# Nanobody replacements against a GCN5 family acetyltransferase

The target is a GCN5 family acetyltransferase from Cyanophyceae.

Target sequence: MQLRQANIDDIDFILSQERRDEYATFITLWSRDEHNKNITNPDKRYFIIENESGQPSGYVILSGLQSLNRSIELTRIVVTKPGSGYGKRVLPILIKMIFDEYKAHRLWLDVFEHNQRARYVYQTCGFKEEGVLREAVKQGDNYSSLVIMSILESEYYTANT

Starting nanobody, numbered sequentially along the chain: QVQLQESGGGLVQAGGSLRLSCTYSGQIFDTGAFGWFRQAPGKERETVATIYVANGGTQYADAVKGRFTISRDNAKDTVYLEMNSLKPEDTAVYYCASLSDVRFLGGSANWGQGTQVTVSS

Predicted starting complex, target first:
Amino acid sequence: MQLRQANIDDIDFILSQERRDEYATFITLWSRDEHNKNITNPDKRYFIIENESGQPSGYVILSGLQSLNRSIELTRIVVTKPGSGYGKRVLPILIKMIFDEYKAHRLWLDVFEHNQRARYVYQTCGFKEEGVLREAVKQGDNYSSLVIMSILESEYYTANT
Amino acid sequence: QVQLQESGGGLVQAGGSLRLSCTYSGQIFDTGAFGWFRQAPGKERETVATIYVANGGTQYADAVKGRFTISRDNAKDTVYLEMNSLKPEDTAVYYCASLSDVRFLGGSANWGQGTQVTVSS
């Protein structure tokens, strides 16, 4: 698997992955217009996940590339085959790029508190839980909490030396 | 893989009530949701109601708010749509669907075959 930087021609693929079933949209995601703005935003970077055959298999969005704090957010990671292990395979590649190429001090993300599977996957990739955003997301008439997880530059290089 | 089967549709007079049932089997994830959708002849399929697995939160289309109620009985592996004060414009094939994951792993939807609801004047 590898990451290819995306361009505006990739937005149709990205939208198709967010709406894998055109009849069911349970979650409000960024519109086409929002993606068009974000993919040209110098603070953000889009990547296409490609399988060993070079076929698009998901996408990644990073934010905070212009942060003076050198703090980059993994804003979104979407894979074509849920439960396939693709996320677990692509995360090490992404982490290496973020620290080695983008020179981040901190890589962070949020994840639903109830999403134990993703929290486990992130932990196996070196993310540490650092806090909870209490009831930060409205889901219908109820609220869900987010866990903030991060890897620090020193932790990455200690683990890889 | 989630399998879904709708039941409870039929013919009803305007102002009447129906309860739709959607029995499901297979792996259900806390990151997921269930929904009821409908499609009238010559129209696109539209969302009617959603229920989130983890916290039981519900959301409704404006056209049905206050008249329809979505609920889930985990003991019976069933999602319900209670439809009250039915109108002729509610006539459609009603579908149950599930979405497995919305963030890290992406989402996939599984659909039932649908059940016809016909509301006569």

All structures and binding effects here are computed, not measured, and may be mistaken.

## Tyr52Ser and Ser108Tyr

Would you expect Tyr52Ser in CDR2 and Ser108Tyr in CDR3 to help this binder engage the target?

Result: No, they are predicted to hinder engagement, so the starting design remains the incumbent. Binder Tyr52 rests against target Gln139 and Gly140, while binder Ser108 has no steady partner. Losing the ring at 52 may cost packing, but the candidate has no reliable pose to check.

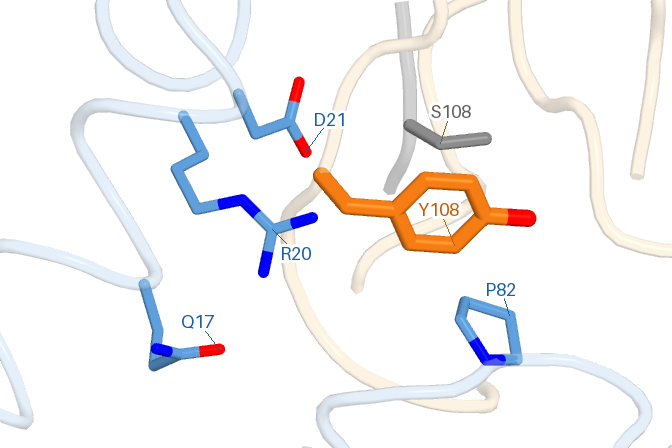
Ser108Tyr near target Gln17, Arg20, Asp21 and Pro82, with the old side chain gray, the new one orange and target residues blue. Throughout, dashed lines are the polar contacts of just the one model drawn; the text counts only contacts that most of the models share.

## Gly57Asp and Phe104Met

What do Gly57Asp in CDR2 and Phe104Met in CDR3 do to the strength of the complex?

Result: They are predicted to weaken it. Binder Gly57 grazes the target's Gln139 to Asn142 turn, and binder Phe104 meets target Ile77. The candidate's placement is uncertain. Aspartate might repel target Asp141, and flexible methionine might pack less well than a ring.

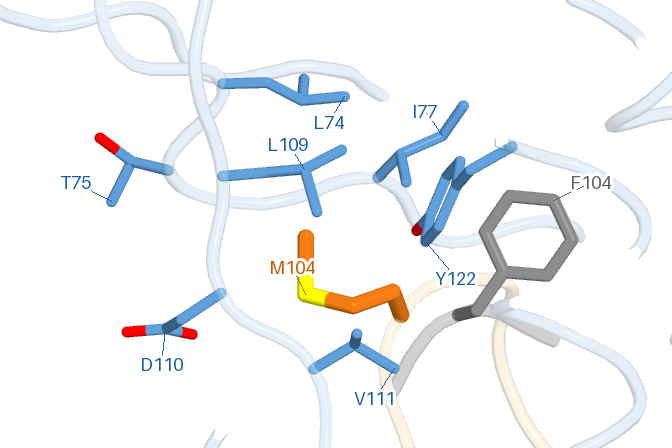
Phe104Met with target Ile77, Leu109, Asp110 and Tyr122.

## Ala33Ser and Ser98Asp

Pick the word for binding with Ala33Ser in CDR1 and Ser98Asp in CDR3: stronger or weaker?

Result: Weaker, by prediction. Binder Ala33 lies against target Phe26, which binder Ser98 just brushes. No dependable pose emerges, but a hydroxyl and a negative charge are plausibly poor neighbours for that nonpolar ring.

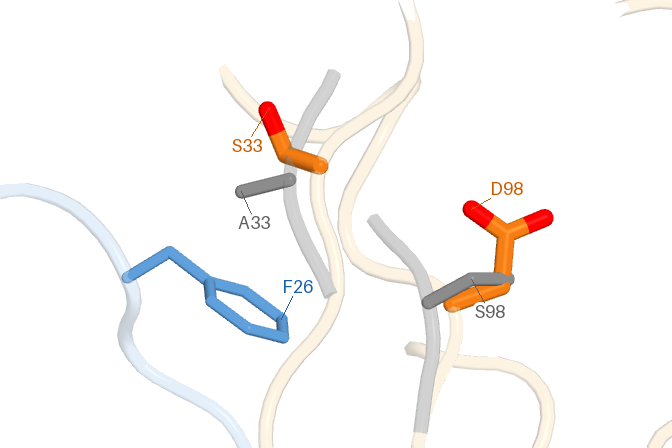
Ala33Ser and Ser98Asp laid onto the incumbent's pose beside target Phe26.

## Tyr52Asp and Gly57Ile

If Tyr52Asp and Gly57Ile were made in CDR2, would binding suffer?

Result: Yes, predicted binding suffers. Both original residues face the target turn around Gln139 and Gly140, the glycine only lightly. Aspartate removes an aromatic surface and isoleucine may crowd the turn, although the new contacts cannot be assigned.

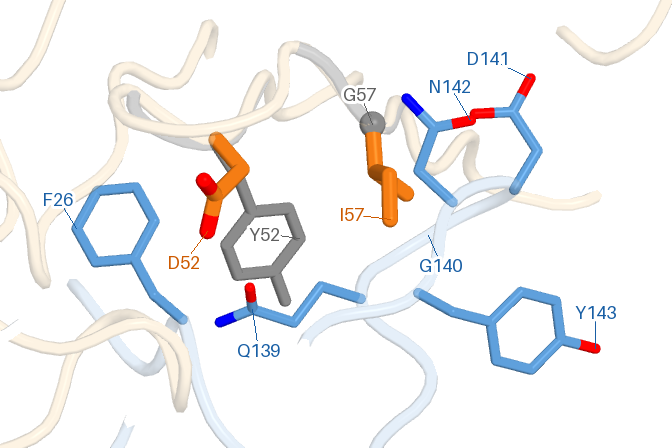
Tyr52Asp and Gly57Ile laid onto the incumbent's pose, with target Phe26 and Gln139 to Tyr143.

## Ser98Arg and Leu99Ile

How would you predict Ser98Arg and Leu99Ile in CDR3 to affect complex formation?

Result: Complex formation is predicted to be disfavoured. Target Phe26 supports binder Leu99 and skims binder Ser98. A long charged arginine, or isoleucine's branching near the backbone, could spoil that fit. Without a trustworthy pose, both remain guesses.

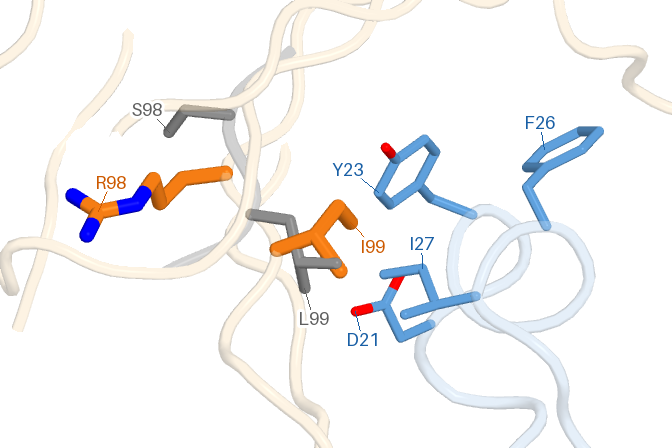
Ser98Arg and Leu99Ile with target Asp21, Tyr23, Phe26 and Ile27.

## Gly35Tyr and Gly57Ala

Would you expect Gly35Tyr in CDR1 and Gly57Ala in CDR2 to help engagement?

Result: No, they are expected to hinder it. Binder Gly35 just reaches target Phe26, and binder Gly57 skirts target Gln139 to Asn142. The candidate cannot be placed reliably. These faint contacts may mark tight spaces with little room for a side chain.

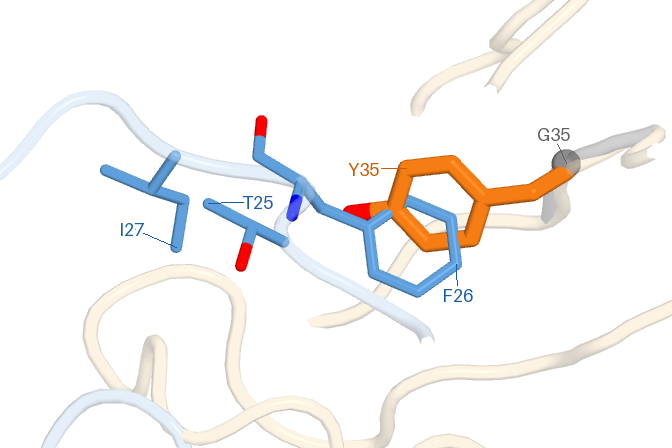
Gly35Tyr laid onto the incumbent's pose, with target Thr25, Phe26 and Ile27.

## Tyr52Phe and Val102Gly

What do Tyr52Phe in CDR2 and Val102Gly in CDR3 do to the strength of the complex?

Result: They are predicted to strengthen it, and this candidate becomes the incumbent. Binder Phe52 keeps target Gln139 and Gly140 and adds Thr25 and Phe26. Binder Gly102 gives up valine's contact with target Ile27 and only brushes Glu22, Tyr23 and Val79.

The pose shifts. Framework Phe37 moves from target Phe26 to Asp21, which also forms a salt bridge with framework Arg45. Binder Gln59 reaches target Gly140, while hydrogen bonds to target His114 and Tyr143 disappear. Dropping the hydroxyl, loosening CDR3, or both may allow this reseating.

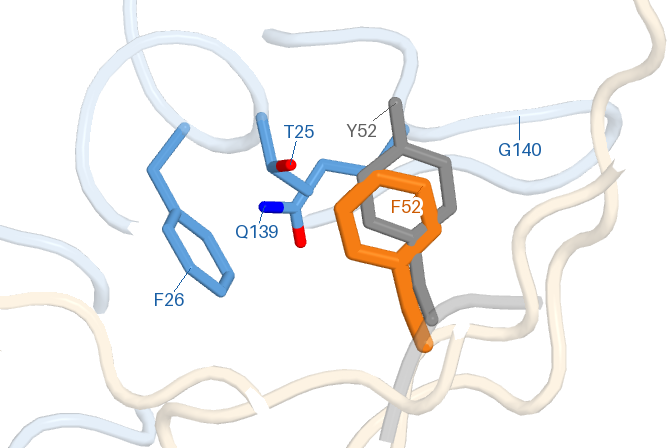
Tyr52Phe with target Thr25, Phe26, Gln139 and Gly140.

## Thr58Asn and Phe104Thr

Is binding with Thr58Asn in CDR2 and Phe104Thr in CDR3 stronger or weaker?

Result: Far weaker, by prediction. Binder Thr58 hydrogen-bonds through its backbone to target Asp141. The incumbent's Phe104 now nestles among target Ile77, Gly87, Leu91, Ala118, Val121 and Tyr122. Threonine is probably too small and polar for this pocket, but the pose is unresolved and either replacement could contribute.

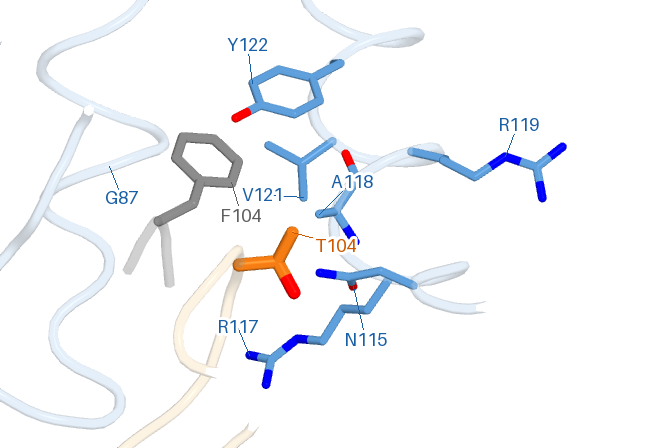
Phe104Thr laid onto the incumbent's pose, with target Gly87, Ala118, Val121 and Tyr122.

## Ser100Thr and Leu105Phe

If Ser100Thr and Leu105Phe were made in CDR3, would binding suffer?

Result: No, predicted binding improves, and both carry forward. Binder Phe105 retains leucine's contacts with target Arg117 and Val121 and adds Ala118, while position 100 still only grazes target Glu22 and Phe26. Binder Phe29 and Asp30 gain packing against target Arg117 and His114 respectively, although binder Arg103 leaves target Val78. Broader coverage of the helix by the ring is a plausible explanation.

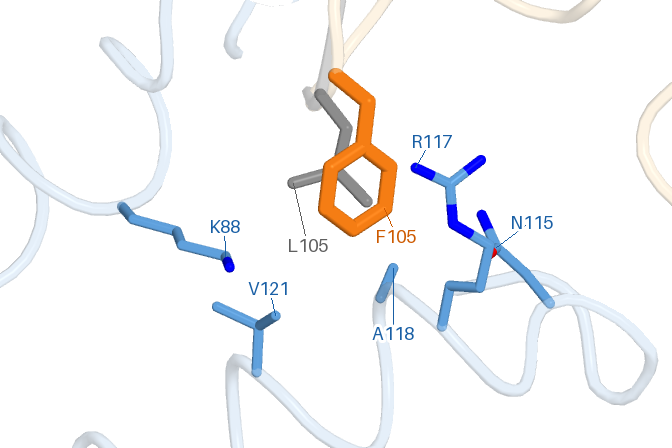
Leu105Phe with target Arg117, Ala118 and Val121.

## Phe104Pro and Phe105Leu

What do you predict for complex formation with Phe104Pro and Phe105Leu in CDR3?

Result: It is predicted to be strongly disfavoured. Binder Phe104 occupies the pocket around target Ile77, Leu91 and Tyr122, and binder Phe105 covers the adjoining helix. No credible pose remains. Removing both rings probably sacrifices hydrophobic packing, and proline may also distort the loop.

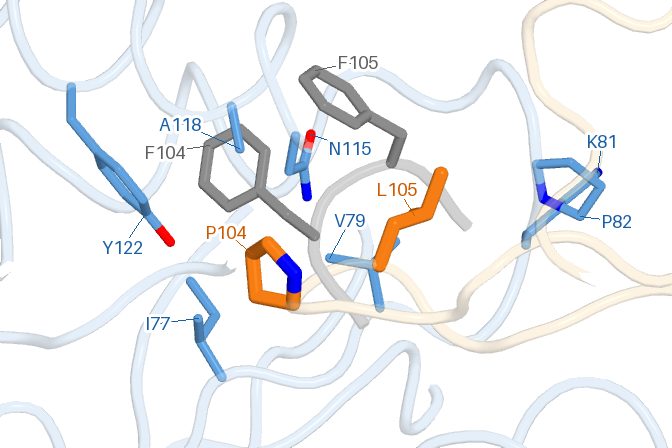
Phe104Pro and Phe105Leu laid onto the incumbent's pose, with target Ile77, Val79, Ala118 and Tyr122.

## Phe52Tyr and Phe105Leu

Would you expect Phe52Tyr in CDR2 and Phe105Leu in CDR3 to help engagement?

Result: No, they are predicted to hinder it greatly. Binder Tyr52 keeps phenylalanine's partners and adds a hydrogen bond to the backbone of target Thr25. Position 105 trades target Arg117, Ala118 and Val121 for Gly87 alone, and packing elsewhere with target His114, Asp21 and Gly140 is lost. These losses seem to outweigh both that bond and a gained salt bridge between binder Arg103 and target Asp110.

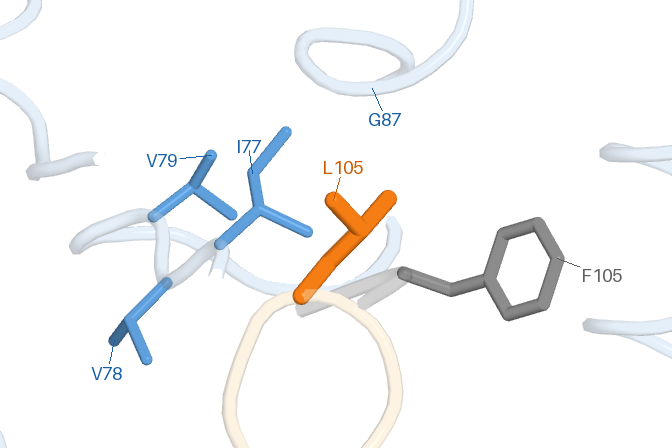
Phe105Leu with target Ile77, Val78, Val79 and Gly87, the old binder laid onto the new pose.

## Asn55Tyr and Arg103Phe

What do Asn55Tyr in CDR2 and Arg103Phe in CDR3 do to the strength of the complex?

Result: They are predicted to weaken it sharply. Binder Tyr55 touches target Asn142 and Ser144 but loses asparagine's side-chain hydrogen bonds to them. Binder Phe103 keeps the backbone bond to target Val79 and the contact with Ile27, exchanging Phe112 for Tyr23 and Val78. Aromatic bulk appears a poor substitute for polar groups at one or both positions.

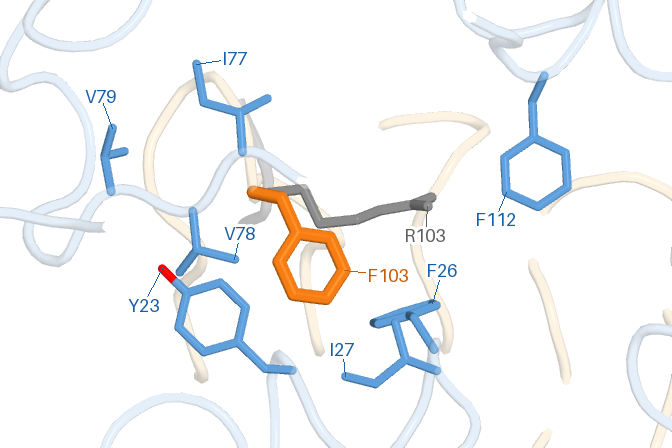
Arg103Phe with target Tyr23, Ile27, Val78, Val79 and Phe112.

## Ala54Met and Gly107Leu

Which word fits binding with Ala54Met in CDR2 and Gly107Leu in CDR3: stronger or weaker?

Result: Much weaker, as modelled. Binder Met54 meets target His114, as alanine does. Binder Leu107 replaces glycine's backbone hydrogen bond to target Tyr23 with packing against Tyr23 and Ile27. The pose moves, giving binder Asp30 and Asp101 new partners while Asp30, Thr31 and Phe37 lose old ones. These mixed changes do not explain so large a drop.

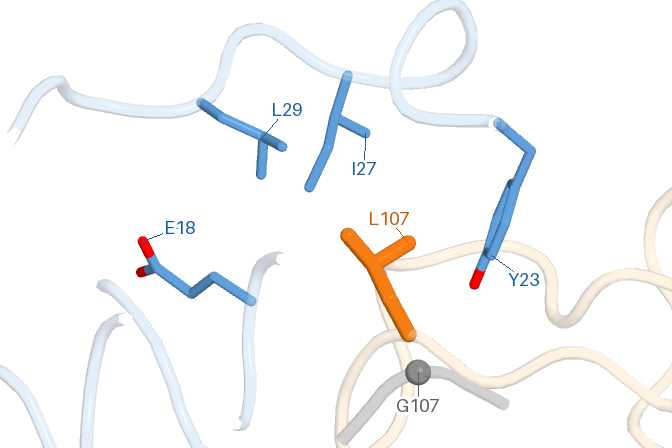
Gly107Leu with target Glu18, Tyr23, Ile27 and Leu29, the old binder laid onto the new pose.

## Phe29Lys and Gly57Leu

If Phe29Lys in CDR1 and Gly57Leu in CDR2 were made, would binding suffer?

Result: Yes, predicted binding suffers badly. Binder Phe29 leans on target Arg117, where lysine could bring like charges together. Leucine may also crowd the target turn that binder Gly57 skims. There is no settled pose to confirm either idea.

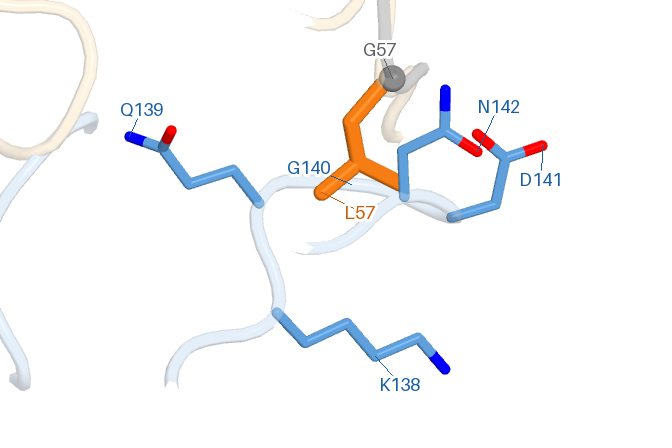
Gly57Leu laid onto the incumbent's pose, with target Lys138 to Asn142.

## Leu99Phe and Arg103Ser

What is your prediction for complex formation with Leu99Phe and Arg103Ser in CDR3?

Result: It is predicted to be disfavoured. Binder Leu99 touches target Asp21, Glu22, Thr25 and Phe26, whereas phenylalanine keeps only Phe26. Binder Ser103 loses arginine's packing against target Ile27 and Phe112, and its backbone bond moves from Val79 to Val78. Reduced packing at both positions is a likely cause.

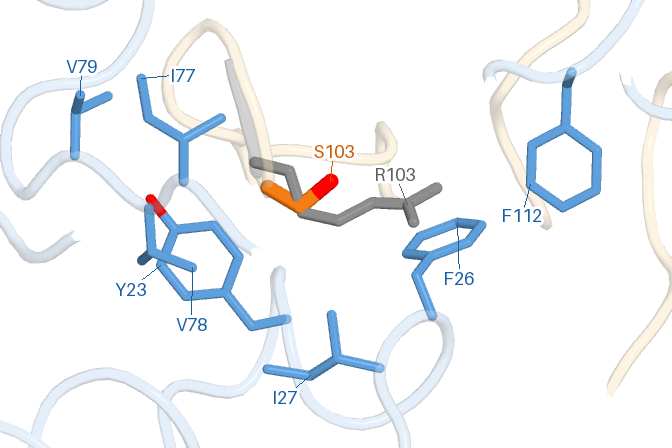
Arg103Ser with target Ile27, Val78, Val79 and Phe112.

## Asp101His and Gly102Tyr

Would you expect Asp101His and Gly102Tyr in CDR3 to help engagement?

Result: No, they are expected to hinder it severely. Binder Asp101 sits against target Phe26, and binder Gly102 lightly meets target Glu22, Tyr23 and Val79. Two rings may overfill this space or reshape the loop, though the candidate's position is uncertain.

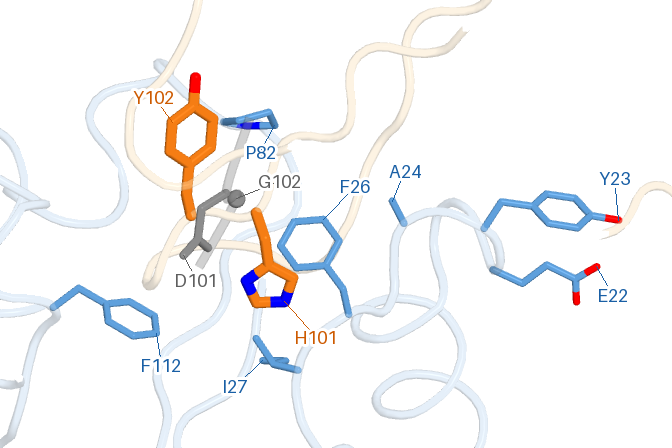
Asp101His and Gly102Tyr with target Glu22, Tyr23, Phe26 and Phe112.

## Ala54Asn and Thr100Gly

What do Ala54Asn in CDR2 and Thr100Gly in CDR3 do to the strength of the complex?

Result: They are predicted to strengthen it, giving a new incumbent. Binder Asn54 preserves the packing against target His114 and adds hydrogen bonds to His114 and Ser144. Position 100 remains marginal to target Glu22 and Phe26. Binder Asp30 leaves target His114 for a salt bridge with Arg117, binder Asp101 reaches target Phe112, and binder Phe29 and Thr31 lose contacts. The amide seems suited to this polar patch, and glycine may help CDR3 adjust.

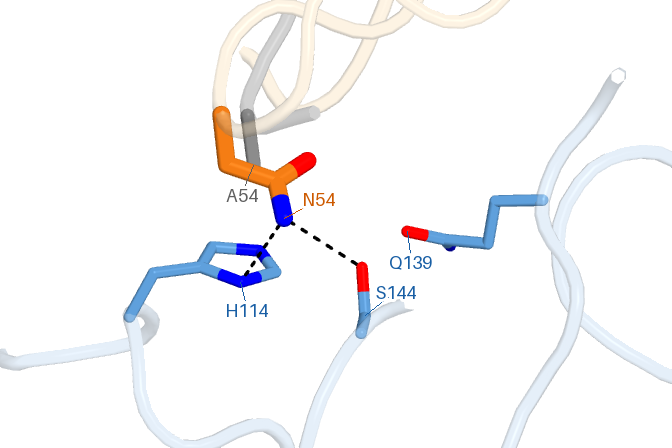
Ala54Asn with target His114, Gln139 and Ser144.

## Phe52Ile and Gly57Ala

Is binding with Phe52Ile and Gly57Ala in CDR2 stronger or weaker?

Result: Far weaker, by prediction, so the incumbent stands. Binder Phe52 bridges target Thr25 and Phe26 to Gln139 and Gly140, while binder Gly57 brushes the turn. Isoleucine may not span that gap, and even a methyl at 57 may intrude, but no reliable pose settles the matter.

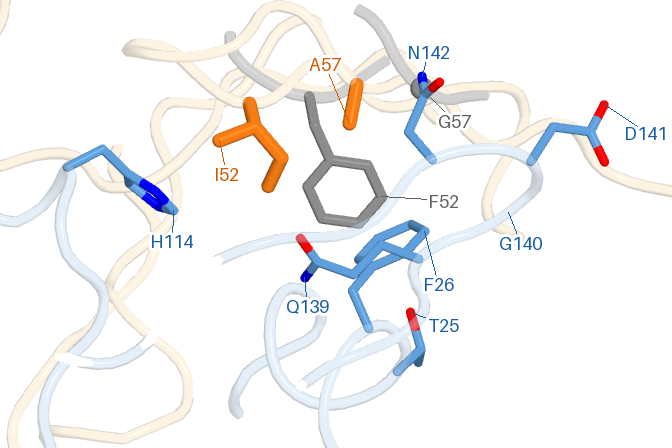
Phe52Ile and Gly57Ala with target Thr25, Phe26 and Gln139 to Asn142.

## What the predictions favour

The best design is the Ala54Asn and Thr100Gly candidate, predicted to bind far better than the start. Relative to that start, it carries Tyr52Phe, Ala54Asn, Ser100Gly, Val102Gly and Leu105Phe, and its interface is confidently modelled.

Final sequence: QVQLQESGGGLVQAGGSLRLSCTYSGQIFDTGAFGWFRQAPGKERETVATIFVNNGGTQYADAVKGRFTISRDNAKDTVYLEMNSLKPEDTAVYYCASLGDGRFFGGSANWGQGTQVTVSS

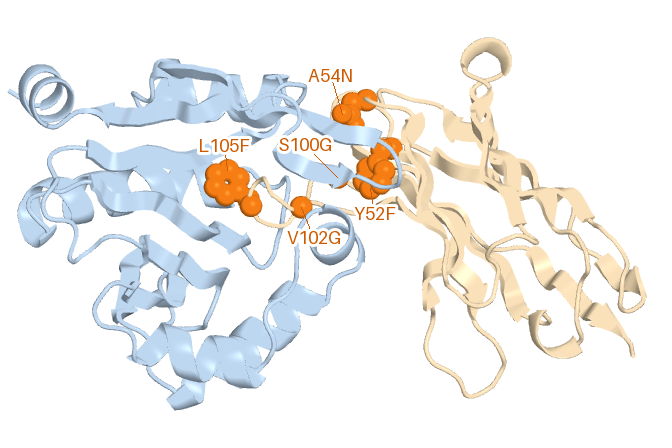
The final complex, with the target pale blue, the binder pale orange and side chains that differ from the start as orange spheres.

In CDR3, the predictions favour phenylalanines at 104 and 105. These roughly exchange places in the final model: binder Phe104 covers target Arg117, Ala118, Val121 and Tyr122, while binder Phe105 meets target Ile77, Gly87 and Leu91. Leucine suits 99, against target Glu22 and Thr25. Arginine suits 103, lying against target Phe26 and Phe112 and pairing with Asp110. Glycines at 100 and 102 may help the loop fit.

In CDR2, they favour phenylalanine at 52, hydrogen-bonding asparagines at 54 and 55, and a backbone at 58 that can pair with target Asp141. Salt bridges from binder Asp30 to target Arg117 and from binder Arg45 to target Asp21 support the interface.

Because replacements come in pairs, individual preferences are inferences. With that caution, the predictions argue against adding a side chain at binder position 57, removing the rings at 52, 104 or 105, putting charge at 98, or adding bulk at 35, 102 or 107.